How does an antibody grip a surface where strand backbone, greasy side chains and charged groups lie side by side? Each calls for a different partner, and this site on a DUF1918 domain-containing protein from an unclassified Amycolatopsis presents all three. Every structure and binding outcome here comes from prediction rather than measurement.

Target: MHAQPGDWLVVKGVRLDLPEQRGRIVATGKPDGSPPFTVRWLADDRVTTVFPGSDAVVLTETEIAEQDRKERSRFERLRALRRAKRGAHDART

Starting antibody Fv: VH: QVQLVQSGAEVKKPGSSVKVSCKASGGSFRRSYIGWVRQAPGQGLEWVGSVIPLFDIINYARKFQGRVTITADKSSNIAYMELTSLRFEDTAVYYCARAALNPIGGSSGYYLDQRYVWGQGTTVTVSS VL: QSALTQPPSASGSPGQSVTISCTGTYNDVVNMDLISWYQQHAGKVPKLMIFEVSKRPSGVPDRFSGSKSGNTASLTVSGLQAEDEADYYCSSFDFSELRLVFGGGTKLTVL

Here is the predicted structure of the unmutated complex.
């Protein structure tokens, strides 16, 4: 696992119903970008030294923006499908 | 809560060695950063080295490289610092200090909680 | 050379406020968001007063406060009392060497 300052550490929740956590990687422990990382967490602005595990991933700024775009598109499509289903029901009745 | 109890005071001759112990109780010994810090009379605090037992990561201050050995016995929850080829300037109080490695959750890793708990200190006097 | 610089001394009269500074000398070595402050009375073990810049452990009175601006952290002791006379050390963490870093200490005198 390798990172540069400005990348994001994305940590999956312990269970599927818990939200993922995101932290900005402020610094890397080694010049080659390997851990541990100094991370500023998005949720509470806390700065910690992190030894990441197998469920953590590093994303670039571009990759995190693309992930967010895909999630918004998926959410909007699901919302549109729910409205379309309700509209079809109302038209029949 | 976490408590650290260190071995007793020692008087040593120049050229000899000393091994200081630090027994941890409460909390997880494995999930710890255990730092060794010394303080010479009238002087400030100086980091000597550290161990993280969970990962078997050991680091030494460059000043002590080649003279210090830090180990951790996970079965007894005791960390050790051994300093060899003692000099008069090694006279100091030697502290262990522990910070928790807290799990992030699942298999996502650990973060270091910088709230250190300190042992009572071990006075090492190097005298002829 | 210490990566954290403190004044060697500070003083104040009872009831006043005193601020002790701690300035980082290598920005990419020491994280100023991880600054802790320790109080040490003569012959005693250092006591953690502030961690993560401004947080107080349980049992530390709120007249001890911490802050930071840029590369300088500050410990402020308000309502100064005689028992506040001690040495004060700032500390941080060098995550590349996994090393505790200490300032040179400030002797606080209550006049």
């Amino acid at each position: 696992m390798h990172a540069q300052p400005g990348d994001w550490l994305v940590v999956k929740g312990v269970r599927l119903d818990l939200p993922e956590q995101r932290g900005r990687i402020v610094a890397t422990g080694k010049p080659d970008g390997s851990p541990p990382f100094t991370v500023r967490w998005l949720a509470d602005d806390r700065v910690t030294t992190v030894f990441p595990g197998s469920d953590a991933v590093v994303l670039t700024e571009t990759e995190i923006a693309e992930q967010d775009r895909k999630e918004r598109s998926r959410f909007e499509r699901l919302r549109a499908l729910r409205r379309a289903k309700r509209g079809a029901h109302d038209a029949r009745t | 809560q976490v408590q650290l109890v260190q071995s007793g005071a020692e008087v040593k001759k120049p050229g000899s060695s000393v091994k200081v112990s630090c027994k941890a109780s409460g909390g997880s010994f494995r999930r710890s950063y255990i730092g060794w810090v010394r303080q010479a009379p009238g002087q400030g605090l100086e980091w000597v080295g550290s161990v993280i037992p969970l990962f078997d990561i050991i680091n030494y201050a460059r000043k002590f490289q080649g003279r210090v050995t830090i180990t951790a016995d996970k079965s007894s929850n005791i960390a050790y610092m051994e300093l060899t080829s003692l000099r008069f300037e090694d006279t100091a109080v030697y502290y262990c200090a522990r910070a928790a490695l807290n799990p992030i959750g699942g298999s996502s890793g650990y973060y270091l909680d910088q709230r250190y708990v300190w042992g009572q200190g071990t006075t090492v006097t190097v005298s002829s | 050379q210490s990566a954290l610089t403190q004044p060697p001394s500070a003083s104040g009269s009872p009831g006043q406020s005193v601020t002790i500074s701690c300035t980082g000398t290598y920005n990419d070595v020491v994280n100023m968001d991880l600054i802790s402050w320790y109080q040490q009375h003569a012959g005693k073990v250092p006591k953690l007063m502030i961690f993560e810049v401004s947080k107080r452990p349980s049992g530390v009175p709120d007249r001890f406060s911490g802050s930071k601006s840029g590369n300088t952290a500050s410990l402020t002791v308000s309502g100064l009392q005689a028992e506040d006379e001690a040495d004060y050390y700032c500390s941080s963490f060098d995550f590349s060497e996994l090393r505790l870093v200490f300032g040179g200490g400030t002797k606080l005198t209550v006049l």

Numbering is sequential along each chain. Binder residues are marked heavy or light, and all others are the target's. The starting design is the first running best.

Q: Should tyrosine in place of heavy Leu112, with leucine in place of light Glu52, be considered a gain-of-binding variant? Heavy Leu112 in CDR-H3 pairs backbones with target Thr49, and light Glu52 in CDR-L2 salt-bridges target Arg46.

A: No, predicted binding falls sharply, and no reliable complex emerges. Losing the salt bridge may contribute, but the two effects cannot be separated.

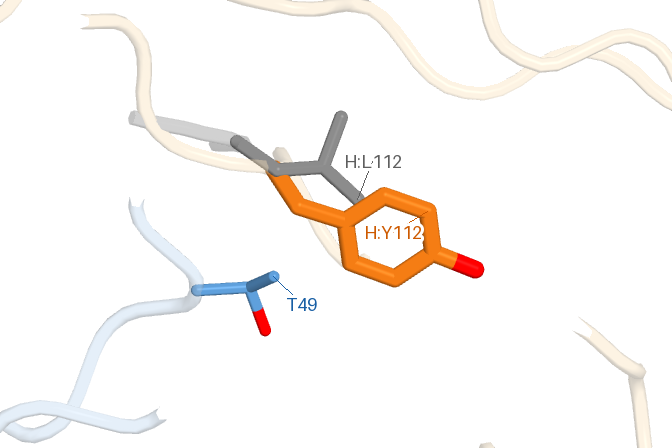
Tyrosine in place of heavy Leu112 beside Thr49, with the old side chain gray, the new orange and the target blue. Only one of the repeated predictions is pictured each time, with dashes for its possible hydrogen bonds; the description keeps to bonds found in a majority of the models.

Q: Is binding lost with threonine in place of heavy Ser107 and tyrosine in place of heavy Ser108? These CDR-H3 serines hydrogen-bond to target Lys12, Gly53, Ser54 and Asp55, and the second rests against Val11.

A: Yes, predicted binding declines steeply, leaving the placement uncertain. This closely bonded stretch may lack room for larger side chains.

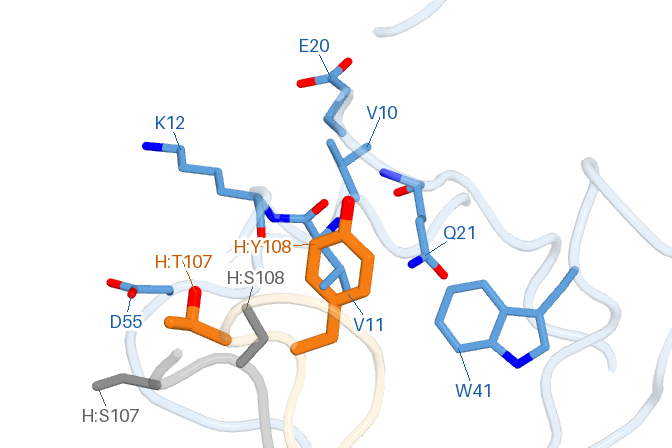
Heavy Thr107 and Tyr108 laid onto the earlier pose, near target Val11, Lys12 and Asp55.

Q: What does lysine in place of heavy Leu112, the backbone partner of target Thr49, do to affinity?

A: It greatly lowers predicted affinity, with no dependable docking. Lysine retains the backbone groups, so that hydrogen bond alone cannot explain the loss.

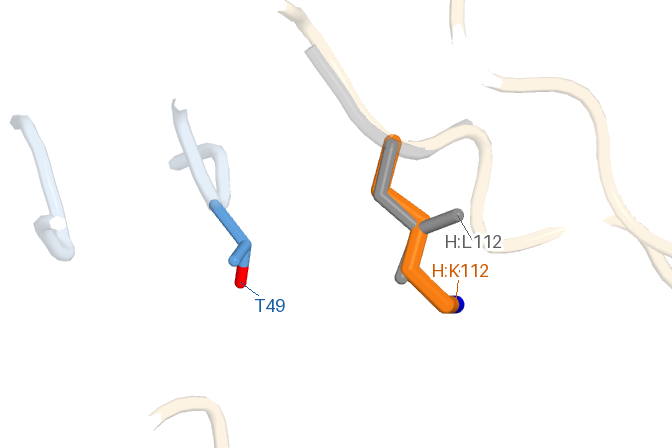
Lysine in place of heavy Leu112, laid onto the earlier pose beside target Thr49.

Q: Is lysine in place of light Leu98, a CDR-L3 residue touching target Phe51, an upgrade over the running best?

A: Yes, it is a predicted upgrade and is carried forward. The lysine lies against target Pro36 instead. Its flexible carbon chain may suit the proline ring while letting its charge reach water.

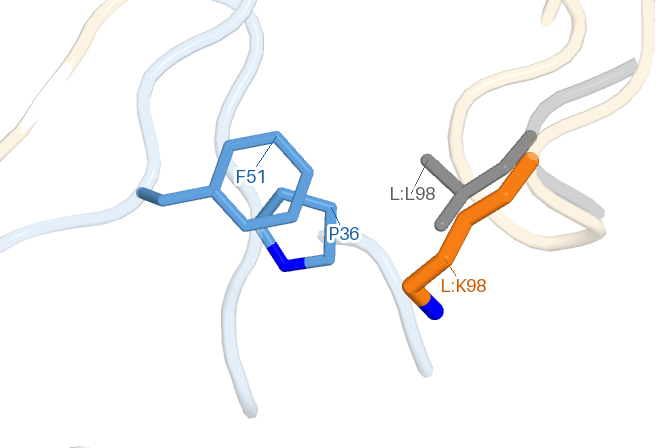
Lysine in place of light Leu98, with target Pro36 and Phe51.

Q: Does aspartate in place of heavy Gly109, with tyrosine in place of light Phe95, gain binding? The CDR-H3 glycine grazes target Phe51, Pro52 and Gly53. The CDR-L3 phenylalanine covers target Ala27 through Gly29, Pro36 and Thr38.

A: No, the modelled loss is large and the arrangement unresolved. Either substitution could push a polar group into a tight space.

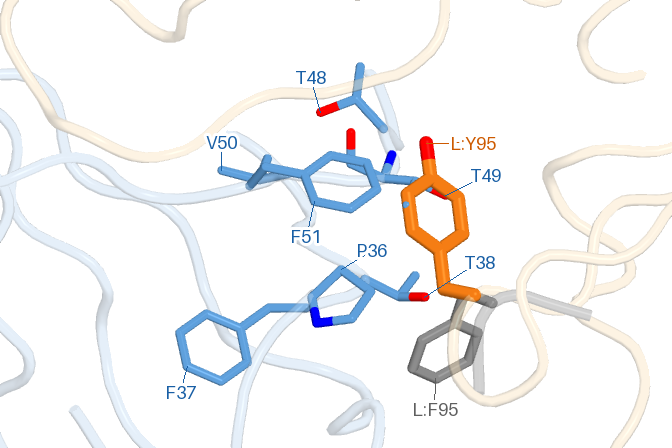
Tyrosine in place of light Phe95, laid onto the earlier pose near target Pro36, Thr38 and Thr49.

Q: Is binding lost with tyrosine in place of light Ser96 and leucine in place of light Lys98? These CDR-L3 residues touch target Gly29 and Pro36, respectively.

A: Yes, predicted binding drops substantially. The tyrosine only skims target Thr28, Gly29 and Pro31, and the leucine returns to Phe51. Target Arg46 gains a salt bridge to heavy Asp113 but also a like-charged neighbour, heavy Arg115. Undoing the helpful lysine probably explains part of the drop.

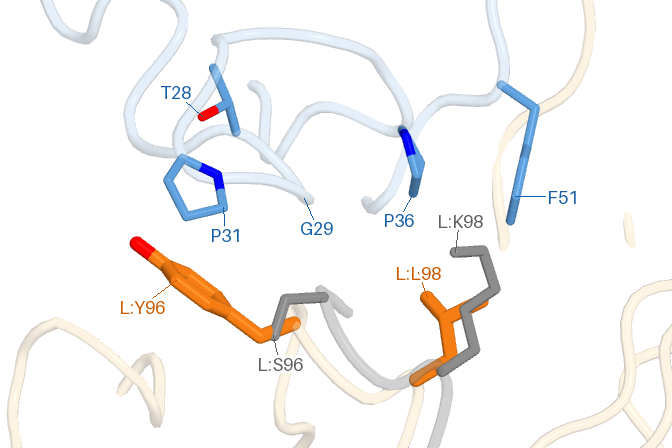
Light Tyr96 and Leu98, with target Gly29, Pro31, Pro36 and Phe51.

Q: What do valine in place of heavy Ile52 and isoleucine in place of heavy Tyr110 do to affinity? Both originals meet target Phe51, the first by packing from CDR-H2, the second by backbone pairing from CDR-H3.

A: They lower expected affinity severely, and no trustworthy fit appears. Valine may offer too little reach, or the tyrosine ring may support the loop.

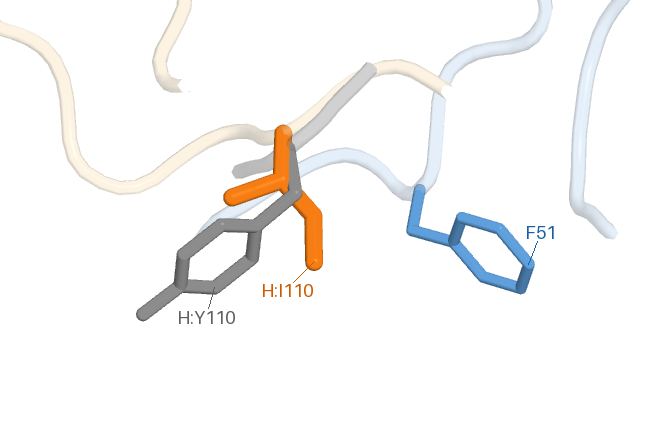
Isoleucine in place of heavy Tyr110, beside target Phe51.

Q: Is leucine in place of heavy Phe55, which leans on target Phe51 from CDR-H2, an upgrade?

A: No, it is a predicted sideways move, so phenylalanine stays. Leucine keeps the contact, suggesting that a nonpolar side chain suffices without an aromatic ring.

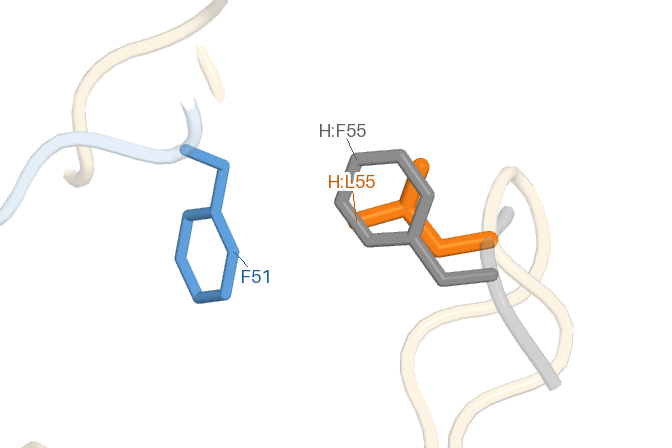
Leucine in place of heavy Phe55, beside target Phe51.

Q: Should threonine in place of heavy Leu112, which pairs with target Thr49, count as a gain-of-binding variant?

A: No, computed binding is far weaker, with no settled orientation. Since lysine also fails, leucine's nonpolar side chain may help position the backbone for pairing.

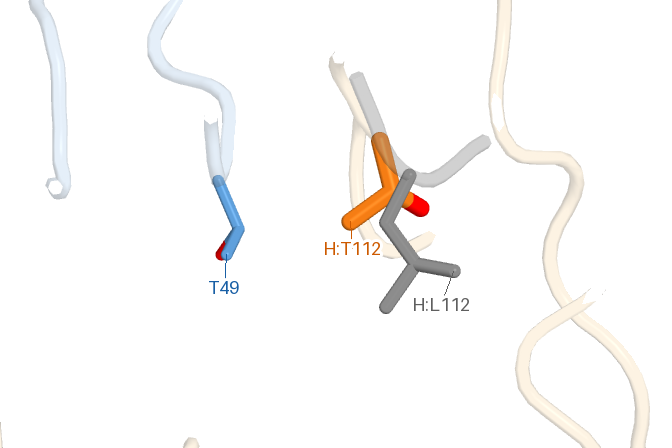
Threonine in place of heavy Leu112, beside target Thr49.

Q: Is binding lost with isoleucine in place of heavy Tyr110 and arginine in place of light Leu34? The tyrosine pairs backbones with target Phe51, and the CDR-L1 leucine touches target Val47.

A: Yes, predicted binding plunges, and the contacts become uncertain. Charge may suit the valine poorly, though both variants carrying heavy Ile110 fail, and neither isolates a cause.

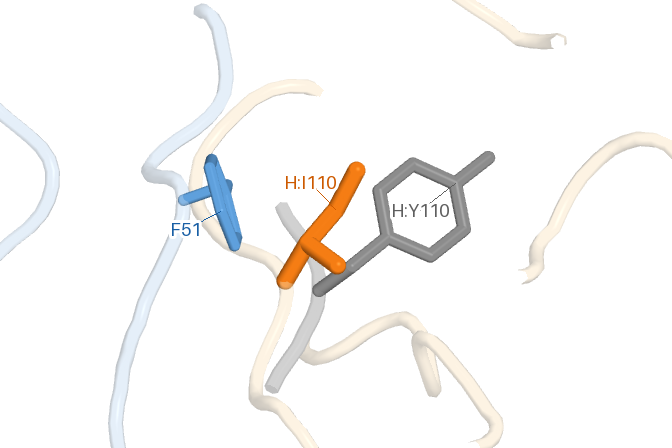
Isoleucine in place of heavy Tyr110, laid onto the earlier pose beside target Phe51.

Q: What does tryptophan in place of light Leu34, against target Val47, do to affinity?

A: It lowers modelled affinity sharply, yielding no credible complex. The broad, rigid ring may not fit where leucine does.

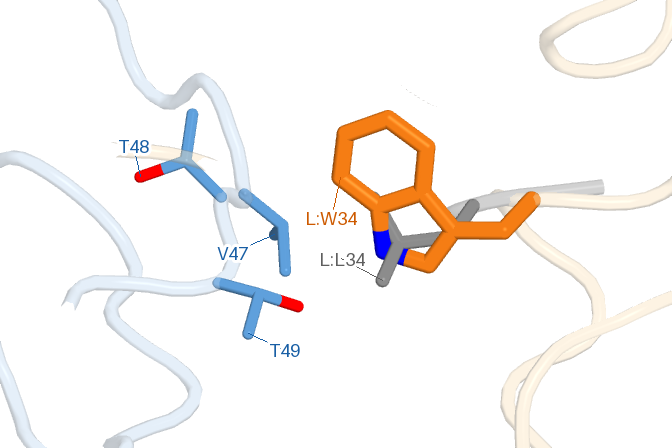
Tryptophan in place of light Leu34, with target Val47, Thr48 and Thr49.

Q: Is glycine in place of light Ser96, which rests on target Gly29, an upgrade?

A: No, predicted binding is about the same, and serine stays. Glycine only brushes Gly29, so that contact probably contributes little.

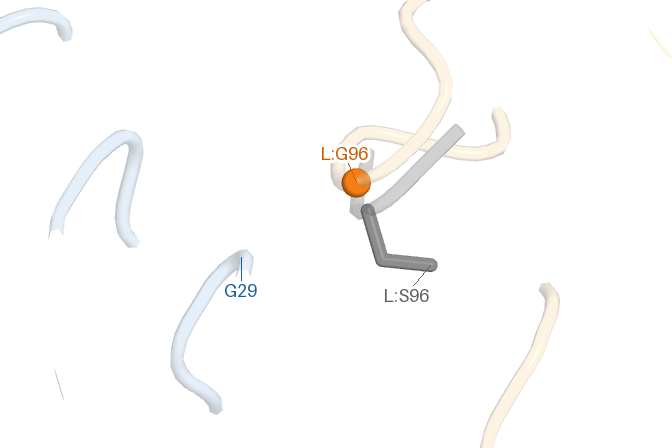
Glycine in place of light Ser96, beside target Gly29.

Q: Does threonine in place of heavy Ile104 gain binding? This CDR-H3 isoleucine nestles against target Val11, Trp41 and Val50.

A: No, it loses heavily in the prediction and cannot be placed reliably. A smaller, hydroxyl-bearing side chain likely covers this greasy patch poorly.

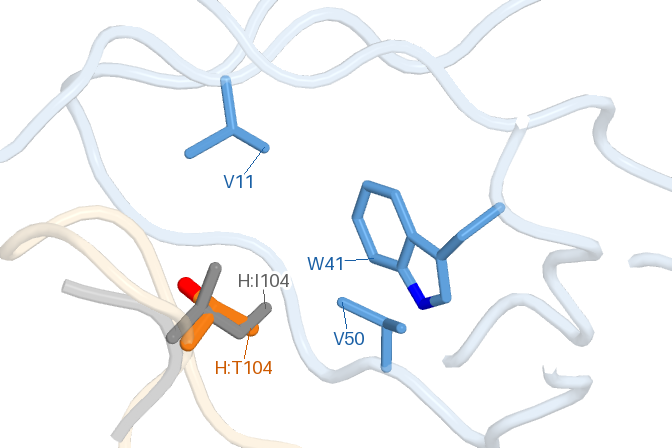
Threonine in place of heavy Ile104, with target Val11, Trp41 and Val50.

Q: Is binding lost with arginine in place of heavy Gly105, a CDR-H3 residue just grazing target Val14?

A: No, predicted binding is gained, making this the running best. The arginine forms a backbone-mediated hydrogen bond with target Gln21, heavy Gly106 pairs backbones with Val14, and heavy Ser108 adds hydrogen bonds to Asp55. Heavy Ile104 and heavy Ser107 lose their packing against Val11 and Asp55, respectively. The benefit may come from the loop resettling, since no new salt bridge appears.

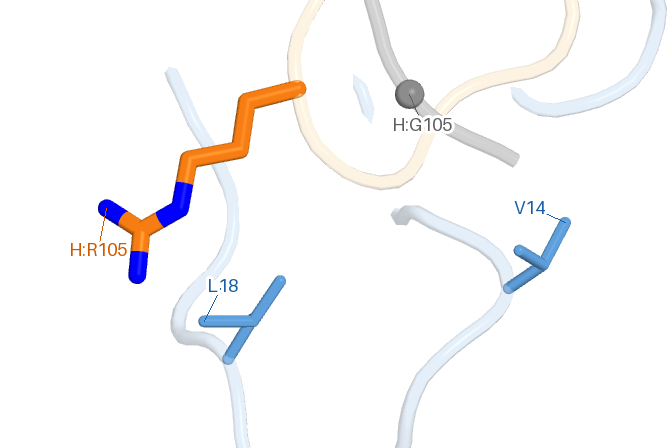
Arginine in place of heavy Gly105, with target Val14 and Leu18.

Q: What do methionine in place of light Leu34 and isoleucine in place of light Phe95 do to affinity? The leucine touches target Val47, and the phenylalanine covers Ala27 through Gly29.

A: They raise predicted affinity, and both are kept. Methionine reaches target Val47 and Thr48. Isoleucine gives up Ala27 but adds Pro36, Phe37, Thr38 and Thr49. These nonpolar shapes may follow the surface better, though neither earns the credit alone.

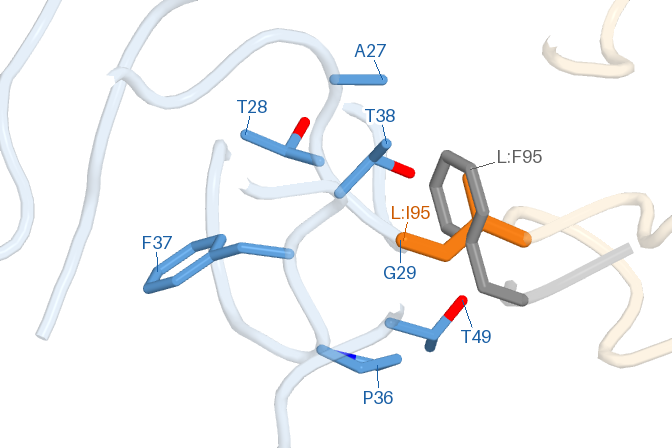
Isoleucine in place of light Phe95, with target Ala27 through Gly29, Pro36 through Thr38, and Thr49.

Q: Is alanine in place of heavy Ser107, with aspartate in place of heavy Tyr110, an upgrade? The serine hydrogen-bonds to target Asp55, and the tyrosine pairs backbones with Phe51.

A: No, it is a major predicted downgrade, without a convincing binding geometry. Removing the serine hydroxyl or putting charge beside the paired backbone could each be costly.

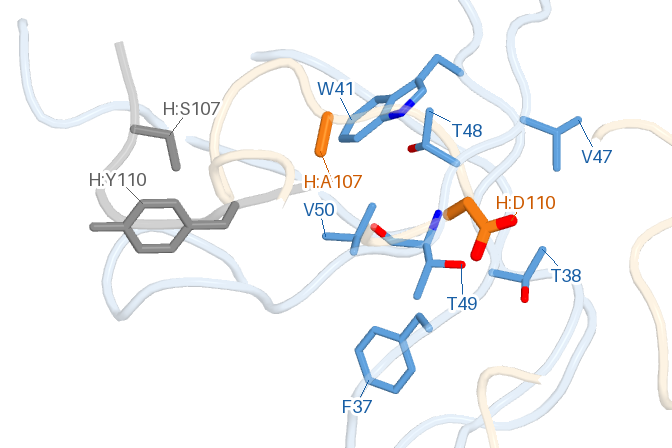
Heavy Ala107 and Asp110 laid onto the earlier pose, with target Trp41 and Val47 through Val50.

Q: Does glycine in place of light Ser96 gain binding now that the serine only skims target Gly29?

A: No, the predicted effect is neutral, and serine remains. Glycine makes the same faint contact, again suggesting a minor role.

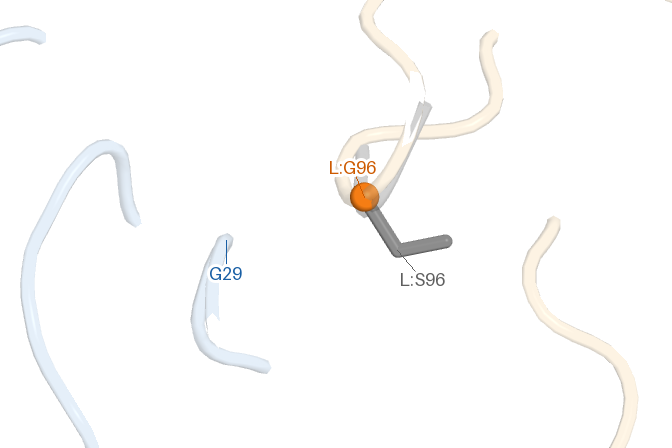
Glycine in place of light Ser96, next to target Gly29.

The overall best carries heavy Arg105 with light Met34, light Ile95 and light Lys98, and is predicted to bind far better than the start.

Final design: VH: QVQLVQSGAEVKKPGSSVKVSCKASGGSFRRSYIGWVRQAPGQGLEWVGSVIPLFDIINYARKFQGRVTITADKSSNIAYMELTSLRFEDTAVYYCARAALNPIRGSSGYYLDQRYVWGQGTTVTVSS VL: QSALTQPPSASGSPGQSVTISCTGTYNDVVNMDMISWYQQHAGKVPKLMIFEVSKRPSGVPDRFSGSKSGNTASLTVSGLQAEDEADYYCSSFDISEKRLVFGGGTKLTVL

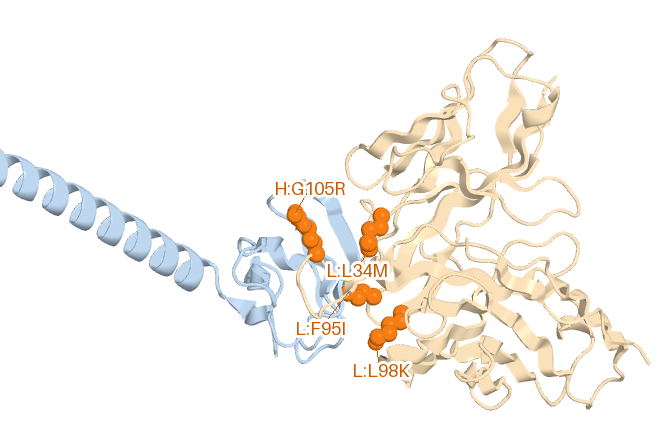
The final complex, target pale blue and binder pale orange, with substituted side chains as orange spheres.

The predictions favor a CDR-H3 that pairs backbones with target Thr49 and Phe51. Keep leucine at heavy 112 and probably tyrosine at heavy 110, although the latter changes only in paired substitutions. They also favor nonpolar isoleucine at heavy 104 against target Trp41, arginine over glycine at heavy 105, and small hydrogen-bonding serines at heavy 107 and 108 beside target Asp55.

Around that loop, the favored design meets target Phe51 with nonpolar residues at heavy 52, 55 and 101, and answers target Arg40 and Arg46 with light Asp33 and light Glu52. Methionine at light 34 and isoleucine at light 95 together broaden the packing, lysine at light 98 reaches target Pro36, and light 96 accepts serine or glycine. The clearest things to avoid are lysine or threonine at heavy 112, a small polar residue at heavy 104, and a bulky ring at light 34.